The surface treated here poses a mixed chemical problem. Two stretches of strand and the loops beside them bring together positive and negative charges, exposed backbone, prolines and aromatic rings. A binder must pair the charges, satisfy the backbone and still find enough greasy surface to hold on to. The target was the HipA N-terminal subdomain 1 domain-containing protein from Methyloceanibacter stevinii, possibly one domain of a longer chain. All structures and binding outcomes described here are computed predictions, not laboratory measurements.

Target sequence: MTHEYELHHRETGPLGENDEYWTLVVPDHGVPYVRHQRSWGNPYRGEVKQDPPRDTPVVDFLEGQSFGPVYDALLKRLRELDLGPGA

The binder was a 92-residue helical miniprotein.

Starting design: SEEEEEEEAGMSPEERVEYRLSALRGLRRDLRGFLEDGIQIPPSHREYALRMDERMLRRVRRMARRGNEEVRALAAEVEELLERAMEELRRQ

Here is the predicted structure of the unmutated complex.
């Protein structure tokens, strides 16, 4: 069973047209990872760029990040789930 | 909201009004084009468009209630267009 935990969410742009989600995904099999999803582009002008979700293993995410709201939320969630480094 | 305050930090009140009006005018133009010109959104983009419209509708509704007179009037027009566009997207 795969569990997903929201880490951070931002709505930006003057009309909230840009949207970003970061999710901690803990699969039954495999390593935990951070999924980053970004909505952008204007579909009414044919400008939709459908970025695939960007999945980064937690170990790699922590190596590449050392501050910020996603990092803080990730550390907090990992502690709550007893999944921190060395577990 | 906190995100709106961060994005608008450093703008004068007049700059904030124009920032919002410019965005509303752009969206109005795009929605009118979609509704009036028979534009079909590719099936693969329709859920994305609906989700974006839902986010924008929440902000536009706030602007229709809380902006100055010019912002409120334009936001009310855009609100109606968004609702019609979302209905059309679901129909397609």
């Amino acid at each position: 069973m795969t569990h997903e935990y929201e880490l951070h969410h931002r709505e930006t742009g003057p009309l909230g047209e840009n949207d970003e989600y970061w999710t901690l995904v803990v699969p039954d099999h495999g390593v935990p990872y951070v999924r980053h999803q970004r909505s952008w582009g204007n579909p009414y002008r044919g400008e939709v760029k459908q970025d695939p979700p960007r999945d980064t293993p937690v170990v790699d995410f922590l190596e590449g990040q050392s501050f910020g709201p996603v990092y803080d939320a990730l550390l907090k969630r990992l502690r709550e789930l007893d999944l921190g480094p060395g577990a | 909201s906190e995100e709106e305050e961060e994005e608008e930090a450093g703008m004068s009140p007049e700059e904030r009004v124009e920032y919002r009006l410019s965005a509303l005018r752009g969206l109005r133009r795009d929605l009118r084009g979609f509704l009036e010109d028979g534009i079909q959104i590719p099936p693969s983009h329709r859920e994305y468009a609906l989700r974006m419209d839902e986010r924008m509708l929440r902000r536009v509704r706030r602007m229709a209630r809380r902006g100055n007179e010019e912002v409120r009037a334009l936001a009310a027009e855009v609100e109606e267009l968004l609702e019609r566009a979302m209905e059309e997207l679901r129909r397609q």

In the starting model, helix 3 of the binder did much of the work. Its Arg55 formed a salt bridge with target Asp19, while Tyr48 sat near target Pro43 and Val48. Helices 1 and 2 added contacts to target Gly13, Pro14, Leu15 and Tyr44.

The first mutant carried two helix 3 substitutions, Tyr48 to Ala and Arg55 to Phe. It is expected to be a much weaker binder, so the starting design remained the best design so far. Tyr48 had packed against target Ser39, Pro43 and Val48 and hydrogen-bonded to the backbone of Trp40 and Gly41. Arg55 had held Asp19 and the backbone of Gly16 and Glu17. The mutant's placement was too uncertain to assign new contacts, but Phe has no charge to offer Asp19, which probably mattered.

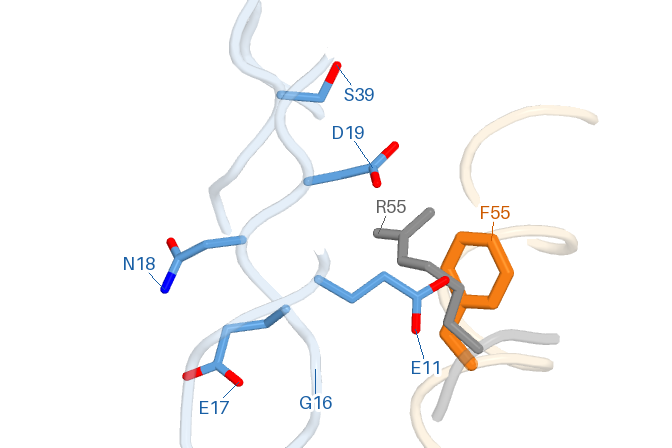
Binder Arg55 to Phe, with the old side chain in gray, the new one in orange and target residues including Glu11, Gly16 and Asp19 in blue. Here and below, any dashes link polar atoms that lie close in one sampled model; some don't hold up in repeat predictions, and the text doesn't count them.

Next came Glu7 to Gln in helix 1 with Arg55 to His. This mutant is expected to be a weaker binder, and it was set aside. Glu7 had touched target Thr12 and hydrogen-bonded to the backbone of Gly13; Gln7 held nothing steadily. His55 hydrogen-bonded to target Glu11 but lost the salt bridge to Asp19 and the backbone bonds. Binder Arg51 picked up Asp19 instead, apparently without making up the difference.

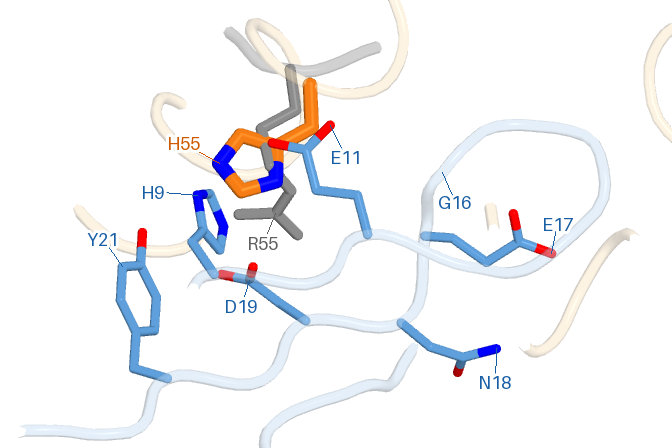
Binder Arg55 to His beside target Glu11, Gly16, Glu17 and Asp19.

The third mutant combined Glu3 to Asp in helix 1, Phe34 to Tyr in helix 2, Tyr48 to Phe in helix 3 and Ala85 to Val in helix 4. It is expected to be a stronger binder, and it became the best design so far. Asp3 now packed on target Arg10 and hydrogen-bonded to the backbone of Glu11, where Glu3 had made only slight contact. Tyr34 still packed on Tyr44, and Val85 joined it there. Phe48 gave up its hydrogen bonds but packed on Trp40, Pro43 and Val48. A plausible reason is the added nonpolar contact, though the four changes cannot be separated.

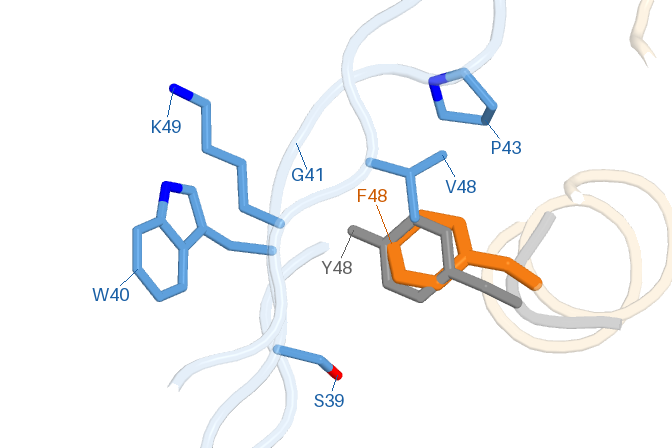
Binder Tyr48 to Phe among target Ser39, Trp40, Gly41, Pro43 and Val48.

Then four substitutions arrived together: Tyr19 to Leu and Leu27 to Trp in helix 2, and Asp53 to Phe and Arg55 to Tyr in helix 3. The mutant is expected to be a far weaker binder, and the previous best stood. The binder was modelled in a different place altogether: Trp27 packed on target Ala87, Phe53 on Pro85 and Tyr55 on Leu62 and Glu63. Losing the charges of Asp53 and Arg55 may have removed what favored the original site, but the group cannot be untangled.

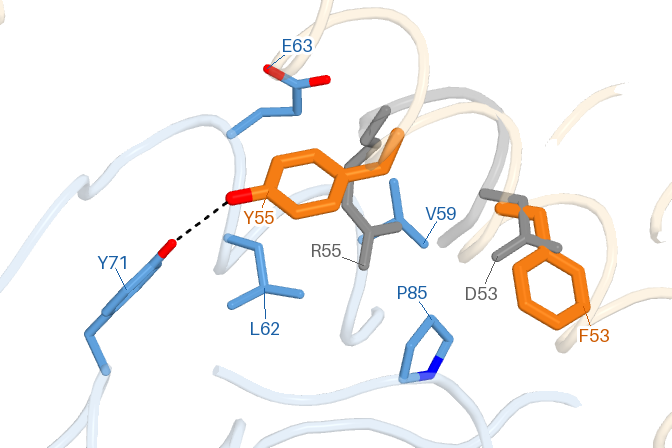
Binder Arg55 to Tyr and Asp53 to Phe, the old binder laid onto the new pose, near target Leu62, Glu63, Tyr71 and Pro85.

Another foursome followed: Asp3 to Asn, Ile41 to Leu in a loop, Asp53 to Ser and Val85 to Ser. Together they are expected to hurt, and none was kept. Asn3 preserved both the packing on target Arg10 and the bond to the backbone of Glu11. Leu41 lost Tyr44, and Ser53 kept its hydrogen bond to Tyr44 but not its packing. Ser85 still packed there. One likely factor is that neutral Asn cannot offer Arg10 a negative charge.

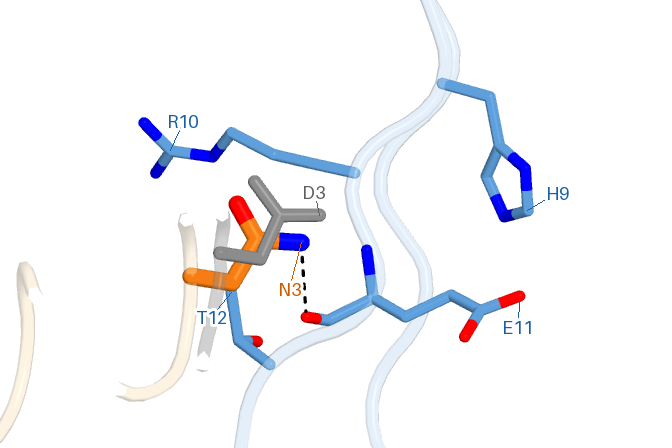
Binder Asp3 to Asn beside target His9, Arg10, Glu11 and Thr12.

The next mutant held Tyr19 to Phe, Ile41 to Val and, in helix 3, Met52 to Trp. It is expected to be a weaker binder, leaving the best design so far unchanged. Phe19 still packed on target Pro14, and Val41 on Tyr44. Trp52 actually gained: a hydrogen bond to the backbone of Gly41 and packing on Asn42 and Tyr44 as well as Pro43. Yet Met52's contact with Glu17 went, Phe48 lost Trp40, and Arg55 lost the backbone of Glu17. Perhaps so large a ring crowded its neighbors.

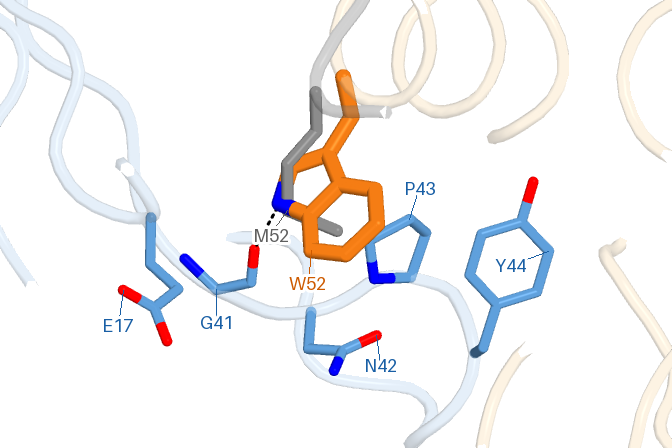
Binder Met52 to Trp near target Glu17, Gly41, Asn42, Pro43 and Tyr44.

Met52 to Phe came next, paired with Met56 to Ala one turn along the same helix. This pair is expected to help, and the mutant became the best design so far. Phe52 kept Met52's contacts with target Glu17 and Pro43 and added Asn42 and Tyr44. Ala56 kept only a slight touch on Leu15, having lost Glu17. The aromatic ring beside Pro43 and Tyr44 is a reasonable explanation, although the two substitutions were never separated.

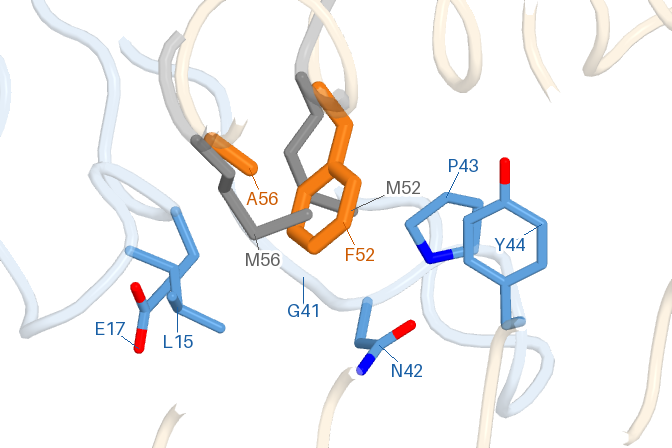
Binder Met52 to Phe and Met56 to Ala near target Leu15, Glu17, Asn42, Pro43 and Tyr44.

On that background, one mutant took Asp37 to Glu, Phe48 to Tyr, Met63 to Tyr and Val85 to Ser. Its expected binding was about the same, so the best design so far was retained. Residue 37, in a loop, had no steady contact before or after. Tyr48 regained hydrogen bonds to the backbone of target Trp40 and Gly41 but no longer packed on Trp40. Tyr63 hydrogen-bonded to the backbone of Pro14, and Ser85 to Tyr44. Polar gains and nonpolar losses may simply have balanced.

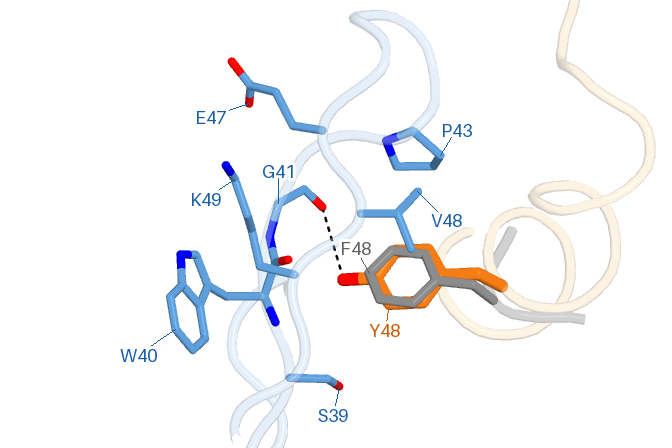
Binder Phe48 to Tyr near target Trp40, Gly41, Pro43 and Val48, from the mutant that also changed residues 37, 63 and 85.

Phe48 to Tyr then returned with Arg58 to Glu, also in helix 3. The mutant is expected to be a weaker binder and was not kept. Tyr48 made the same contacts as before. Arg58, however, had formed a salt bridge with target Glu11, and Glu58 put like charge there. That repulsion is the likelier culprit, given how little changed when Tyr48 came in other company.

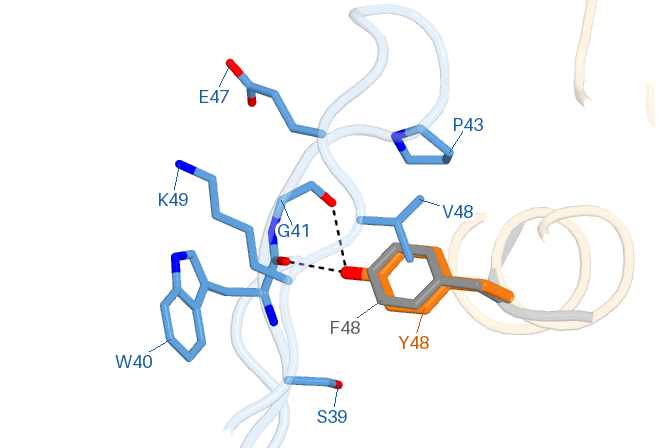
Binder Phe48 to Tyr near target Trp40, Gly41, Pro43 and Val48, from the mutant that also changed Arg58.

Glu7 to Asn and Arg55 to Gln made up the following mutant. Both together are expected to hurt, and the best design so far held its place. Asn7 kept the backbone of target Gly13 but lost Thr12. Gln55 kept Glu11 and the backbone of Gly16, but not Asp19. Binder Glu6 gained a salt bridge with Arg10. Uncharged Gln cannot replace Arg's ion pair, which probably explains part of the loss.

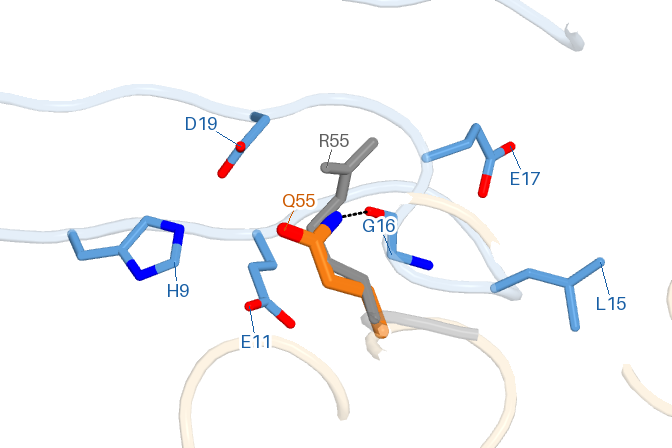
Binder Arg55 to Gln near target Glu11, Gly16, Glu17 and Asp19.

Three substitutions came next: Asp3 to Glu, Ile39 to Lys in a loop, and Phe52 to Met. This mutant is expected to be a weaker binder, so it went no further. Glu3 still packed on target Arg10 but lost its bond to the backbone of Glu11. Lys39 gave up a slight touch on Tyr44. Met52 kept Pro43 and Tyr44 but lost Glu17 and Asn42, perhaps because it lacks the flat aromatic surface of Phe.

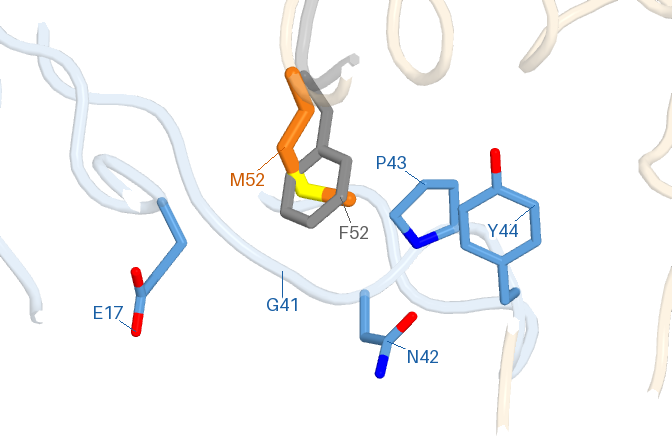
Binder Phe52 to Met near target Glu17, Gly41, Asn42, Pro43 and Tyr44.

Asp3 to Ser was then joined to Phe48 to Tyr. The result is expected to be a weaker binder, and the running best survived. Ser3 only grazed target Arg10, Glu11 and Thr12, without the hydrogen bond Asp3 had made. Tyr48 again exchanged Trp40 packing for backbone hydrogen bonds. The missing negative charge near Arg10 may have contributed.

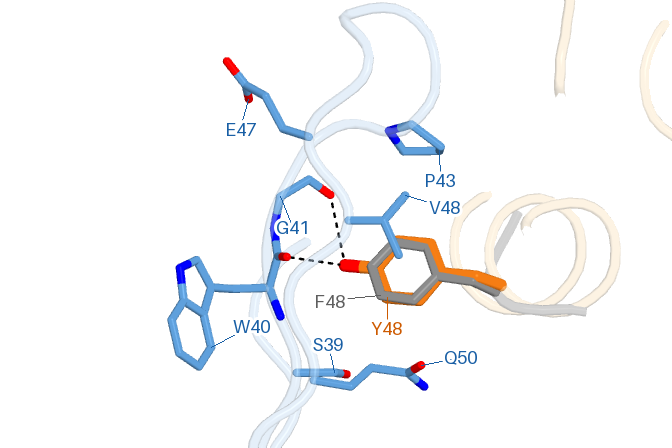
Binder Phe48 to Tyr near target Trp40, Gly41, Pro43, Val48 and Gln50, from the mutant that also changed Asp3.

The next mutant joined Glu4 to Ala in helix 1, Met63 to Tyr in helix 3 and Glu79 to Asp in helix 4. It is expected to be a stronger binder, and it became the best design so far. Residues 4 and 79 had no steady target contact in either version. Tyr63 replaced a slight touch on target Pro14 with a hydrogen bond to its backbone, a polar gain Met could not provide. Still, the contacts do not show what the other two contributed.

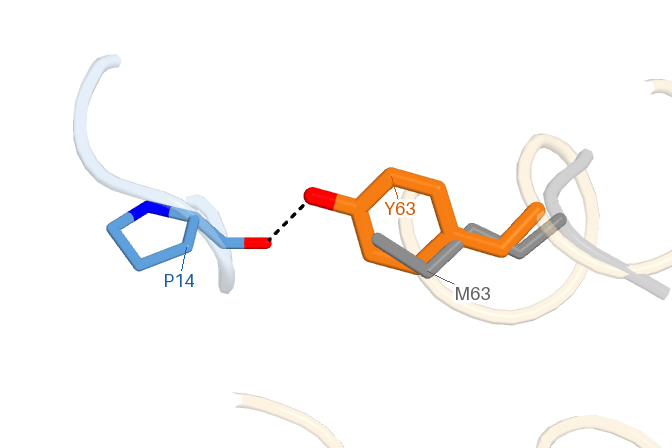
Binder Met63 to Tyr beside target Pro14.

His45 to Gln in helix 3 and Glu80 to Ala in helix 4 followed. Expected binding hardly moved, and the best design so far stayed in place. Gln45 packed on target Val48 just as His45 had, and residue 80 touched nothing steadily in either form. With the contacts preserved, little change is unsurprising.

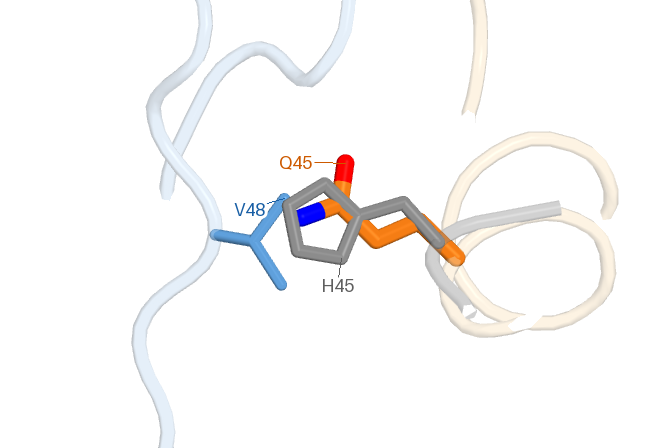
Binder His45 to Gln beside target Val48.

Asp53 to Gly and Arg55 to Ile were combined next. This mutant is expected to be a far weaker binder, and it was dropped. Gly53 lost the hydrogen bond to target Tyr44 and nearly all contact with it. Ile55 packed on Glu11, Gly16 and Asp19 but could neither hydrogen-bond nor pair charge through its side chain. Ala49 gained a backbone hydrogen bond to Tyr44, evidently too little to compensate.

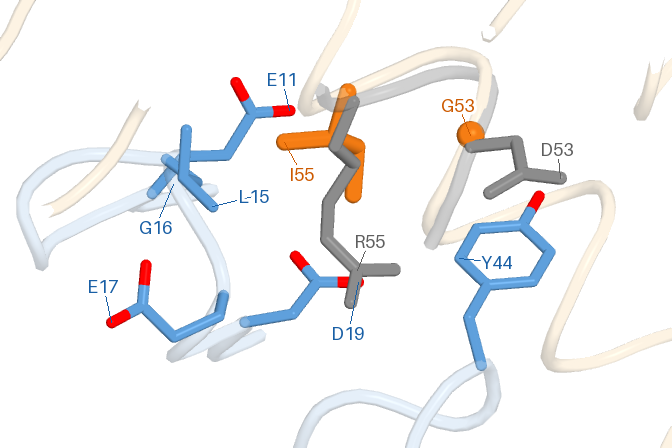
Binder Arg55 to Ile and Asp53 to Gly near target Glu11, Gly16, Asp19 and Tyr44.

Another mutant brought Asp3 to Ser, Tyr34 to Val, Phe48 to Met and Asp53 to Glu. It is expected to be a much weaker binder, and the best design so far was left as it stood. Ser3 kept its bond to the backbone of target Glu11 but lost its packing. Val34 and Glu53 still met Tyr44. Met48 kept only Val48, losing Trp40 and Pro43. The loss of two aromatic side chains may be part of the reason, though four changes moved at once.

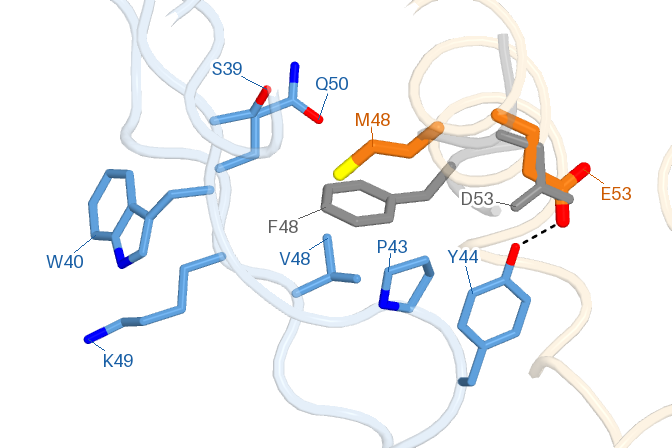
Binder Phe48 to Met and Asp53 to Glu near target Trp40, Pro43, Tyr44 and Val48.

No later mutant displaced the design with Ala4, Tyr63 and Asp79, which also carried Asp3, Tyr34, Phe48, Phe52, Ala56 and Val85. It was the overall best, and is expected to be a far stronger binder than the starting design.

Final design: SEDAEEEEAGMSPEERVEYRLSALRGLRRDLRGYLEDGIQIPPSHREFALRFDERALRRVRRYARRGNEEVRALAAEVDELLERVMEELRRQ

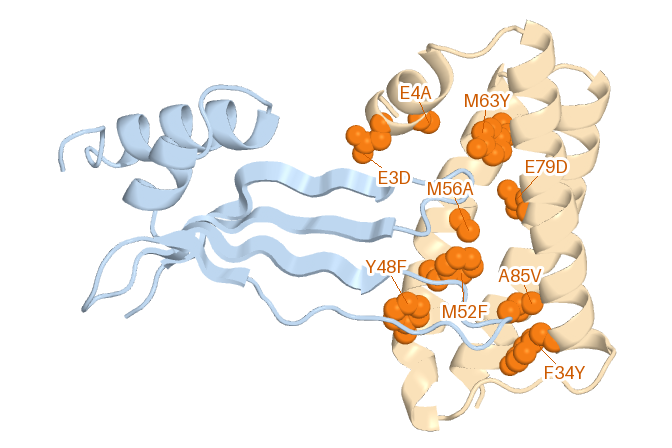
The whole final complex, with the target in pale blue, the binder in pale orange and the side chains that differ from the start as orange spheres.

What, then, do the predictions favor against this target? Above all, a positive Arg at binder position 55, facing target Asp19 and the backbone of Gly16. His, Gln, Phe, Tyr and Ile all appeared there in mutants predicted to be weaker, though always with other substitutions. Arg58 suits target Glu11, and reversing its charge is best avoided. Asp3 suits Arg10 and the backbone of Glu11; Glu, Asn and Ser each came with predicted losses, again in company.

Around target Trp40, Pro43 and Tyr44, the predictions favor aromatic side chains. Phe at 52 looked better placed than Met or the larger Trp. Position 48 seems to accept Phe or Tyr, while Ala and Met appeared in mutants predicted to be much weaker. Asp53 is worth keeping for Tyr44, and Tyr63 is a promising partner for the backbone of Pro14. Position 45 appears forgiving. The main things to avoid are uncharged replacements for Arg55, like charges near Glu11, and small or nonaromatic side chains at position 48. Because most substitutions traveled in groups, these remain leanings, not isolated effects.